Mutations in a nanobody against bacterial small ribosomal subunit protein bS18

Target, bS18: MREFEGEGRGFGGSERGGRRRAKSLPADQFIDYKDAEFLKKFVTEQGRMLPQRLTGASAMQQREIKRAVRRARVLGLLP

Starting nanobody (numbered sequentially, not by an antibody scheme): DVQLVESGGGLVQAGGSLRLSCAASGFTFSNSIMFWGRQAPGKGREWVSGIEPDGSYTAYASSVKGRFTISRDNAKNTLYLQMNNLKPEDTALYYCAKLNDDDYDLPTYWGQGTQVTVSS

Co-folded model of the target and the binder:
Amino acid sequence: MREFEGEGRGFGGSERGGRRRAKSLPADQFIDYKDAEFLKKFVTEQGRMLPQRLTGASAMQQREIKRAVRRARVLGLLP
Amino acid sequence: DVQLVESGGGLVQAGGSLRLSCAASGFTFSNSIMFWGRQAPGKGREWVSGIEPDGSYTAYASSVKGRFTISRDNAKNTLYLQMNNLKPEDTALYYCAKLNDDDYDLPTYWGQGTQVTVSS
């Protein structure tokens, strides 16, 4: 089950995401589905989208990245 | 409701050609990324080719590049796959597909498929 990803691996914890984040994307970050190198940073080797807490994206940005990844795949830009 | 209806499959000798068509309805075709997939017996579904909404960008799996050409006619809401120099390994059920951009977890919309059989 994919929900096992949080267990004590140093990626996060319950309230660890309060004010401090591991990183964040700029609010005006351009998300381009044709930019495969940029998008590779947000998927695992298995092709699974990284969870929001690991991407540093806002909720809206996370949706945009997921959309871009799906587009890139069907256009042959990502595996 | 989204409907994708493939046609143009059949039996063809190696080296031959077929043109597949996919009639689309129930959505704004000209705004949608479209693609073809195929499934050979005993194998998983494989991506074949994709095309942007305005047709300005196309892409192909390495196994078909140079032999297959994807195109679209947005006035007729129809997607095409011209398949040339067909090989026995191209034998598969070919599916027209529409990418669902609206929700991250919604599945791709697939047609029922059209059978392509290439004899040696």

All structures and effects on binding described here are computed, not measured.

1. The first candidate makes A59L in CDR2 of the starting design, our initial reference, where the alanine rests against target L75. The mutation is predicted to weaken binding. The model cannot place this variant reliably, but a plausible reason is that leucine needs more room than the space beside L75 offers.

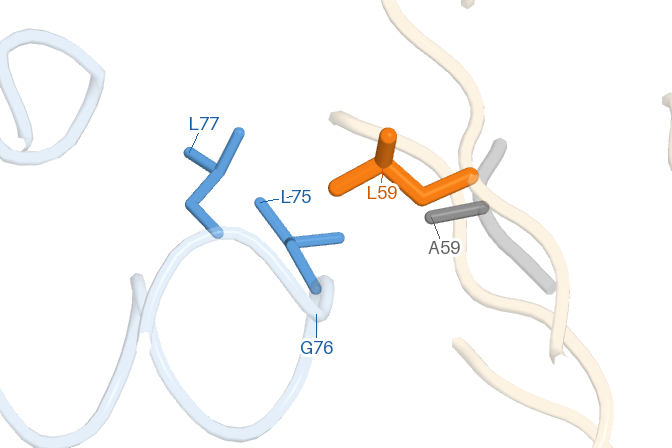
A59L near target L75, G76 and L77, with the old side chain in gray, the new one in orange and target residues in blue. Each close-up shows one of several predicted models, with close polar atoms joined by dashes; the description keeps to bonds found in a majority of the models.

2. Next is F35W+A59T+D101R. In the reference, F35 in CDR1 touches target V74, A59 touches target L75, and D101 in CDR3 lies against target R67 and forms a salt bridge with R71. This candidate ranks lower. No dependable pose emerges; arginine facing R71 could be repulsive, though either of the other enlarged side chains may contribute.

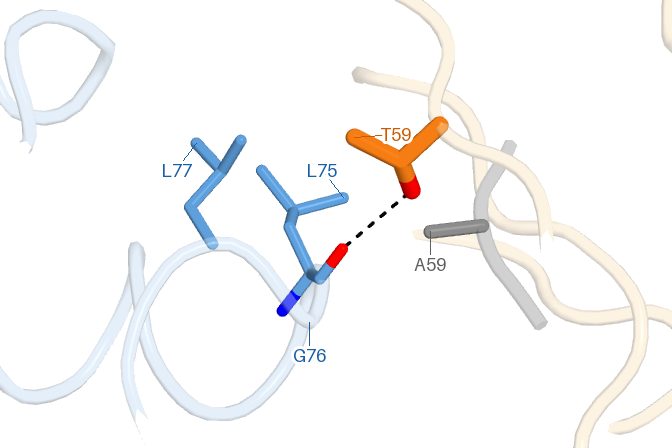
A59T beside target L75, G76 and L77.

3. T108D changes a CDR3 threonine that only grazes target R70. It is expected to enhance affinity, and the candidate becomes the reference. D108 forms a salt bridge with R70, and the backbone of binder Y104 gains a hydrogen bond to the same arginine. The benefit probably comes from turning a marginal contact into a charge pair.

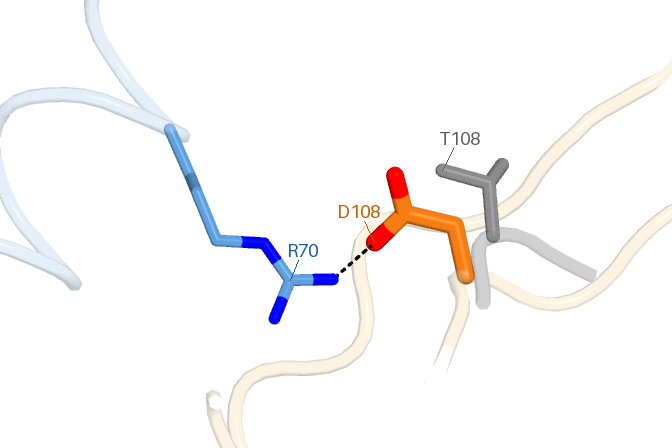
T108D with target R70.

4. I33D+F35S+L106V alters two CDR1 residues, I33 against target R71 and L75 and F35 against target V74, plus CDR3 L106, whose backbone hydrogen-bonds to target R70. By the model, the candidate is far less likely to bind. There is no trustworthy pose, but small polar groups would presumably cover the hydrophobic V74 and L75 poorly.

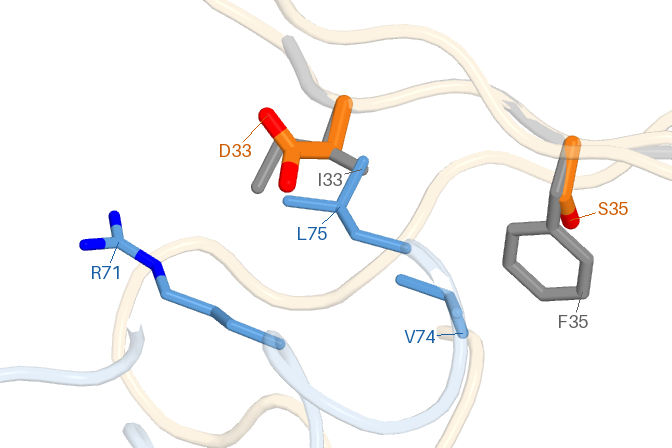
I33D+F35S overlaid on the reference pose, with target R71, V74 and L75.

5. In F35Y+D101E+Y104P, the outgoing F35 contacts target V74 and D101 pairs with target R71. Y104 in CDR3 leans on target K66 and R67, with its backbone hydrogen-bonded to K66 and R70. The combination ranks higher, and all three mutations carry forward. Y35 still touches V74, E101 keeps the salt bridge and adds a backbone hydrogen bond to R67, and P104 retains the tyrosine's contacts while reaching target R63. Nearby, binder D103 and D105 gain salt bridges to R63, and the D102 backbone bonds to R67. Proline may hold CDR3 in a shape that presents its acids to this basic helix, although no mutation is tested separately.

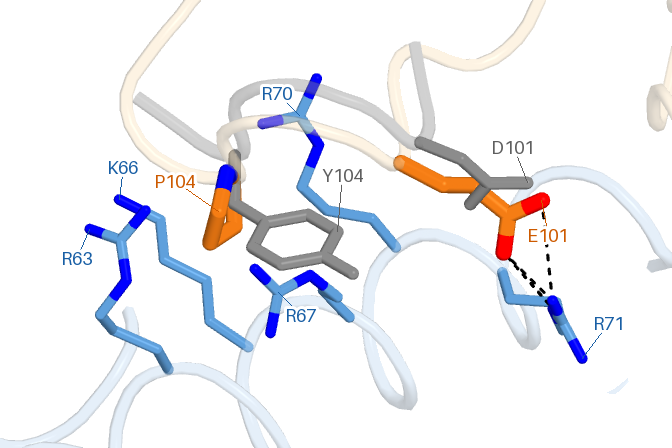
Y104P+D101E along target R63, K66, R67, R70 and R71.

6. P104R replaces the proline that lies on target R63, K66 and R67 and bonds through its backbone to K66 and R70. Predicted binding weakens. R104 finds no lasting contact, and the backbone bonds from binder E101 and D102 to R67 disappear. Gains elsewhere, including a salt bridge from binder E52 to target K34, do not compensate. Both a positive charge near a basic helix and a more flexible loop could be responsible.

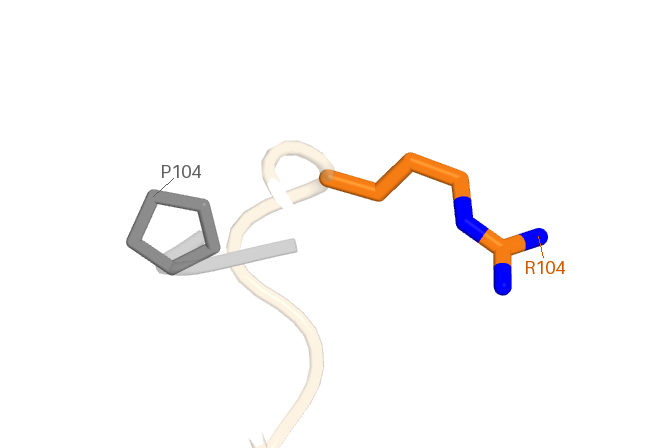
P104R, with the reference binder overlaid on the new pose.

7. Y35W+L99Q+D105W involves Y35 on target V74, CDR3 L99 on target R70, R71 and V74, and CDR3 D105, which pairs with target R63 and K66. The candidate ranks far lower. Its placement is uncertain, so the causes are guesses: crowding at V74, a polar group in place of well-packed leucine, or the loss of an acid.

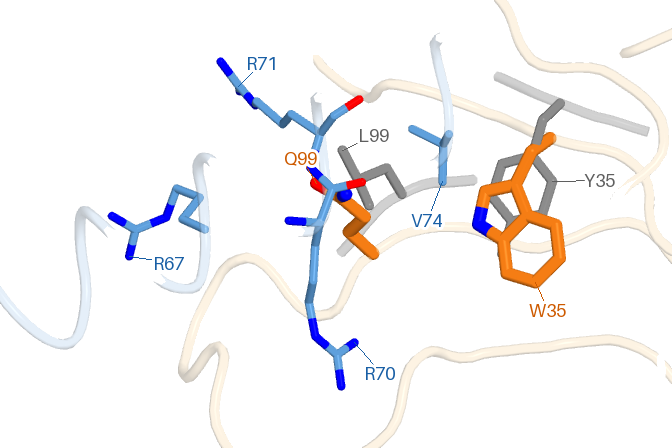
L99Q+Y35W near target R67, R70, R71 and V74.

8. Now take A59I+D102W+P107D. A59 sits against target L75, while in CDR3 the D102 backbone bonds to target R67 and P107 skims target R70. The set is expected to reduce affinity sharply, and the model settles on no clear pose. Crowding at position 59 would agree with A59L, but the CDR3 mutations may matter too.

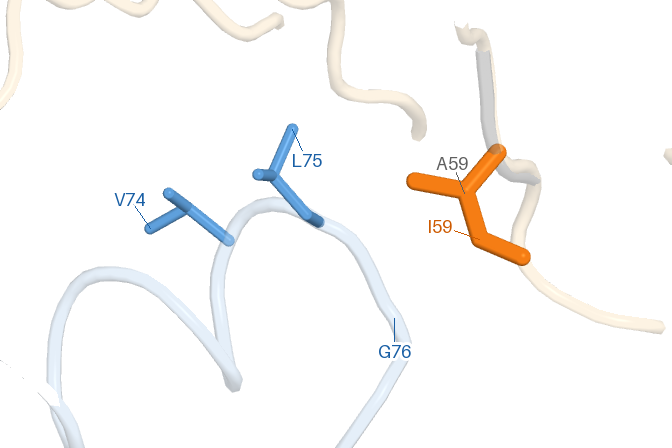
A59I overlaid on the reference pose, with target V74, L75 and G76.

9. G50Y puts an aromatic ring on a CDR2 glycine that lies just within reach of target V74 and L75. The model finds binding far less likely and gives no reliable complex. Glycine probably leaves the space these target residues need, so a position with little contact can still be very sensitive to size.

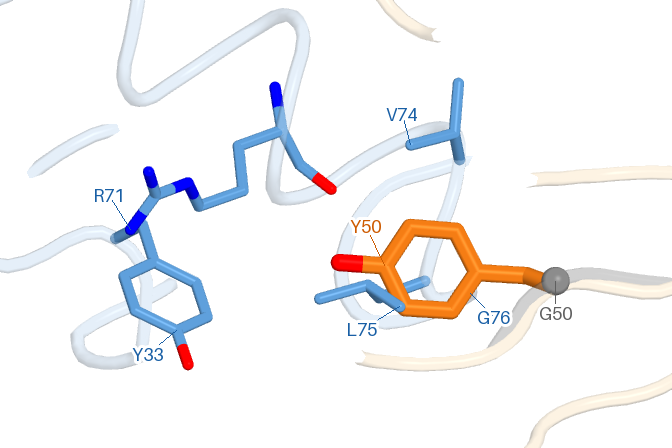
G50Y overlaid on the reference pose, with target Y33, R71, V74, L75 and G76.

10. I51T+E101R+D102Y changes CDR2 I51, at the edge of target L75, and two acids whose backbones bond to target R67; E101 also pairs with target R71. It ranks lower than the reference. T51 stays peripheral, Y102 only brushes R67, and binder A59 loses its contact with L75. R101 puts a positive charge next to R71, making repulsion the most obvious suspect.

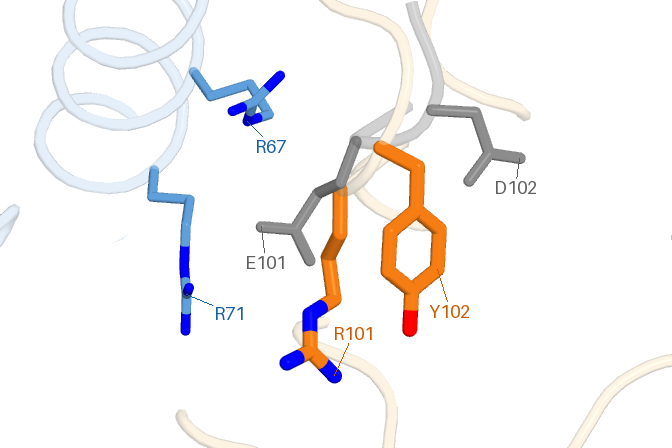
E101R+D102Y beside target R67 and R71.

11. L99I+D102T+P107L lies entirely in CDR3. L99 nestles against target R70, R71 and V74, the D102 backbone bonds to target R67, and P107 hardly meets R70. These mutations are predicted to weaken binding. I99 no longer reaches V74, T102 lacks the hydrogen bond, and L107 has no stable contact. Binder P104 and L106 also lose their backbone bonds to R70, suggesting that the loop sits less snugly on the helix.

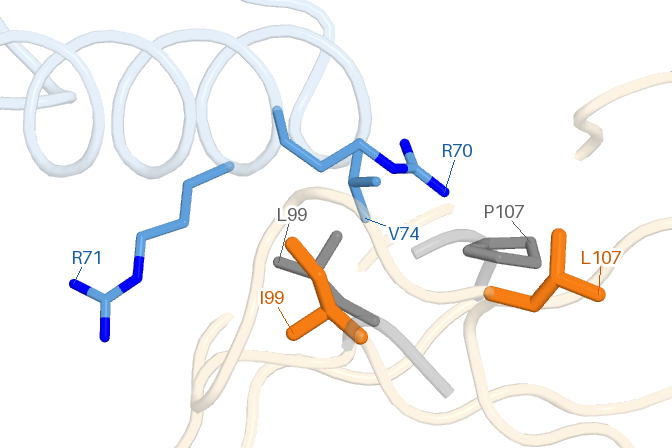
L99I+P107L with target R70, R71 and V74.

12. I33W+E101Y+L106Q replaces the isoleucine against target R71 and L75, the glutamate paired with R71, and the leucine whose backbone bonds to target R70. Expected affinity falls steeply. Yet W33 extends to target Y33 and V74, Y101 lies against target R67 and R71, and Q106 keeps the backbone bond. The added packing may not repay the loss of the R71 salt bridge and of a hydrogen bond from binder Y57 to the L75 backbone.

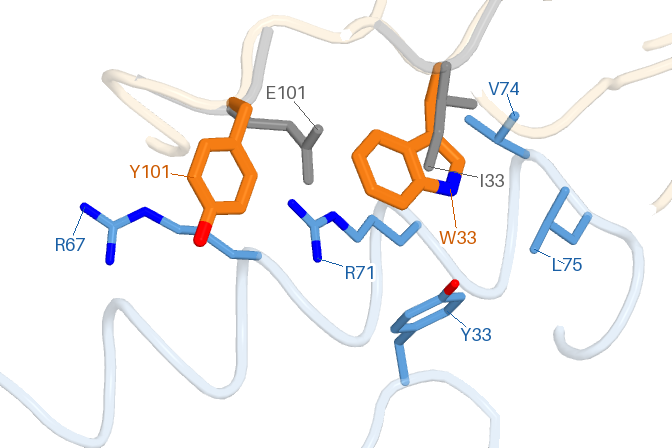
I33W+E101Y among target Y33, R67, R71, V74 and L75.

13. With P104L+P107D+D108Q, the residues replaced are P104 on target R63, K66 and R67, P107 at the fringe of target R70, and D108, which pairs with R70. The candidate ranks far lower. L104 keeps the proline's contacts, but D107 finds no steady partner and Q108 scarcely reaches R70. Binder D103 and D105 also lose their salt bridges to R63. The missing charge pairs are a likely cause, and an acid at 107 does not appear to substitute for one at 108.

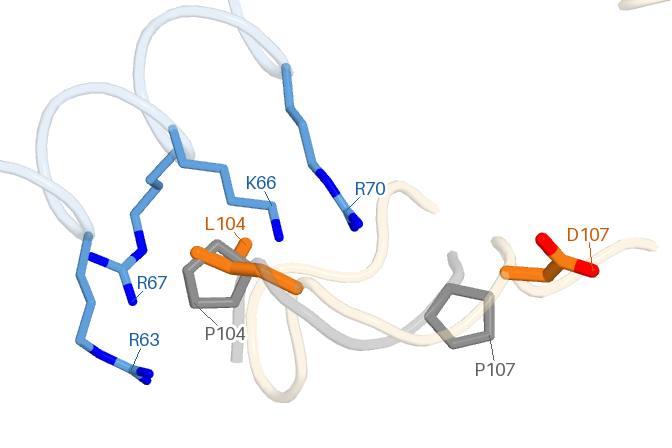
P104L+P107D along target R63, K66, R67 and R70.

14. I33L+E52N+E101D affects I33 on target R71 and L75, E101 paired with R71, and CDR2 E52, which hydrogen-bonds to target Y33 and touches L75. Binding is predicted to be much weaker. L33 and D101 preserve the earlier contacts, whereas N52 loses the bond to Y33 and most of its contact with L75. That points toward position 52 without isolating it.

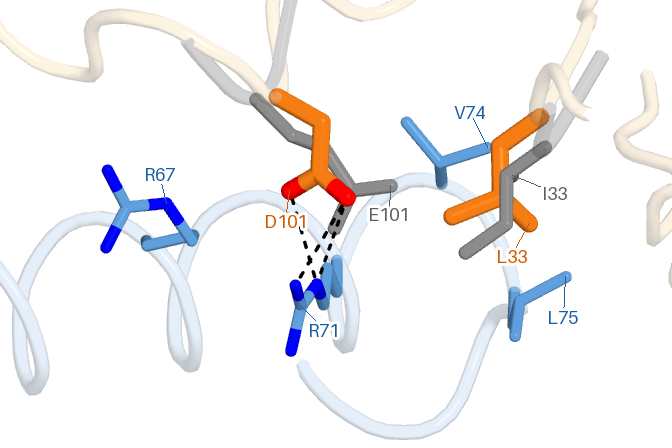
I33L+E101D near target R67, R71, V74 and L75.

15. I33V+Y35F+D102E trims the side chain on target R71 and L75, restores phenylalanine against target V74, and lengthens the acid whose backbone bonds to target R67. By the model, this candidate is more likely to bind, and it becomes the reference. V33 and F35 keep the same partners, E102 only grazes R67, and binder E52 gains a salt bridge with R71. Smaller CDR1 side chains might let that pair form, though the credit belongs to the set.

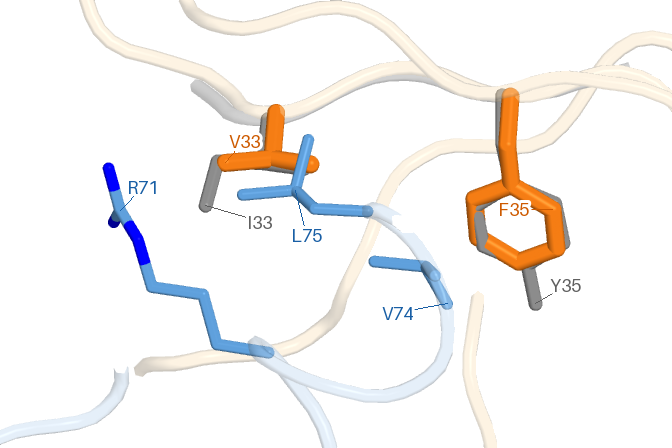
I33V+Y35F with target R71, V74 and L75.

16. P104W swaps in tryptophan for the proline contacting target R63, K66, R67 and R70. It is expected to reduce affinity greatly. W104 lies against R67 and R70 but loses R63 and K66. Binder E52 loses its salt bridge to target R71, A59 its contact with target L75, and E101 its backbone bond to R67. Such scattered losses suggest that changing this residue shifts the whole binder.

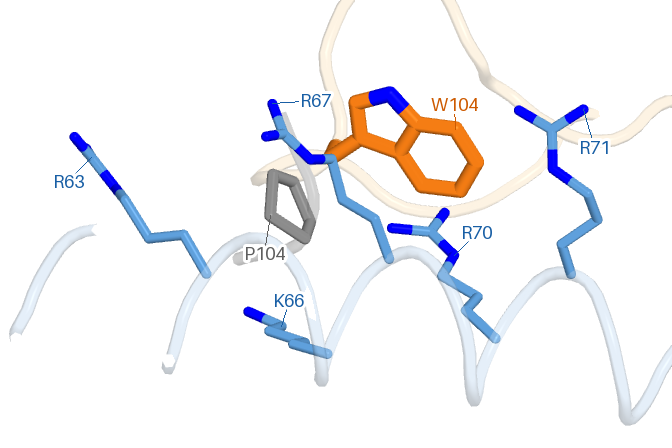
P104W along target R63, K66, R67, R70 and R71.

17. F35L+I51L+N100Q changes the ring on target V74 and two peripheral residues, I51 near target L75 and CDR3 N100 near target R70. The result ranks lower. Each new residue keeps its predecessor's contact and binder V33 now reaches V74, but binder L99 loses V74 and E52 loses its salt bridge to target R71. An aromatic ring at 35 may support the surrounding packing better than leucine does.

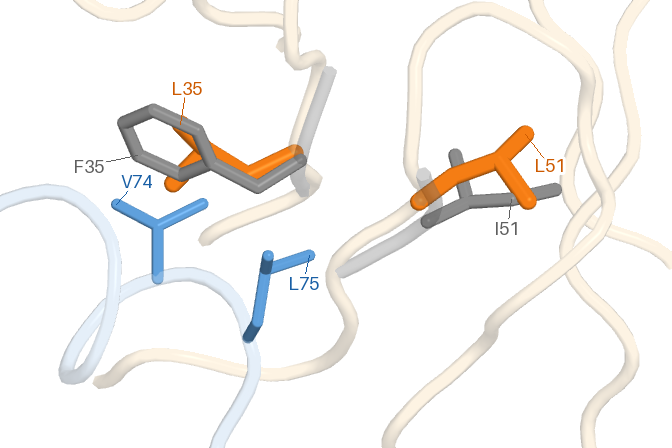
F35L+I51L beside target V74 and L75.

18. G50L+E101Q+P104D replaces the glycine close to target V74 and L75, the acid paired with target R71, and the proline on target R63, K66 and R67. Modelled binding weakens greatly, with no convincing pose. Bulk at 50 could obstruct the interface, as suspected for G50Y, but the candidate also gives up a salt bridge and the proline.

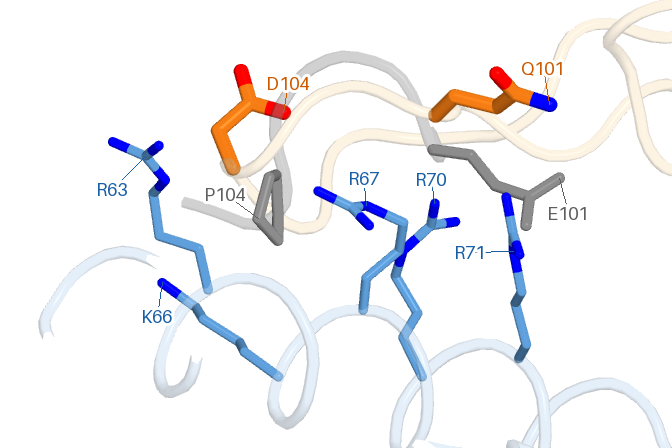
P104D+E101Q near target R63, K66, R67, R70 and R71.

19. V33N puts an amide where valine rests on target R71 and L75. The model rates it less likely to bind. N33 makes only glancing contacts, while binder E52 loses its salt bridge to R71 and A59 its contact with L75. Since the two side chains are similar in size, the position probably favors a nonpolar one.

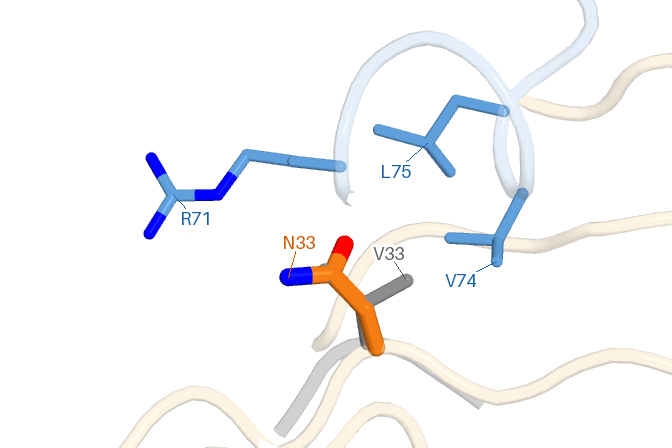
V33N with target R71, V74 and L75.

The best design overall is candidate 15, which carries I33V+D101E+D102E+Y104P+T108D relative to the start. It ranks far higher than the starting design, and its interface is predicted with moderate confidence.

Final sequence: DVQLVESGGGLVQAGGSLRLSCAASGFTFSNSVMFWGRQAPGKGREWVSGIEPDGSYTAYASSVKGRFTISRDNAKNTLYLQMNNLKPEDTALYYCAKLNEEDPDLPDYWGQGTQVTVSS

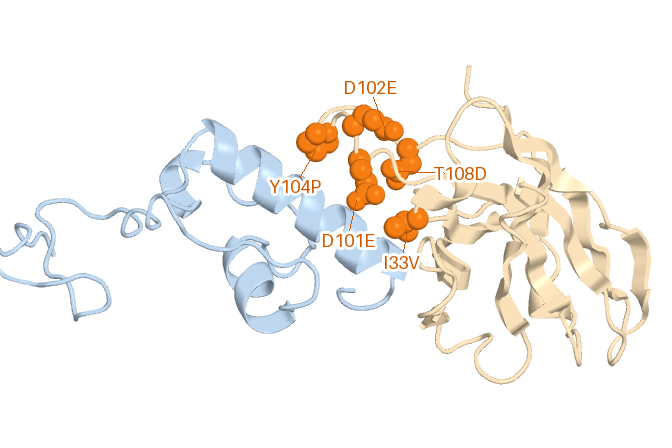
The final complex, with the target in pale blue, the binder in pale orange and side chains that differ from the start as orange spheres.

The predictions favor a closely fitted, largely nonpolar surface around target V74 and L75. On the binder, that means a compact hydrophobic residue at 33, phenylalanine or tyrosine at 35, and leucine at 99, alongside W47 and Y57, which are never varied. G50 and A59 are best left small. Glutamate suits position 52, where it reaches both target Y33 and R71.

Along the target's basic helix, the predictions favor an acidic CDR3 with proline at 104. Binder E101 pairs with target R71, D103 with R63, D105 with R63 and K66, and D108 with R70. They argue against bulk at 50 or 59, polar residues at 33, and arginine or tryptophan at 104. On evidence from combined mutations only, they also discourage removing the acids at 52, 101, 105 and 108, or placing a positive charge at 101.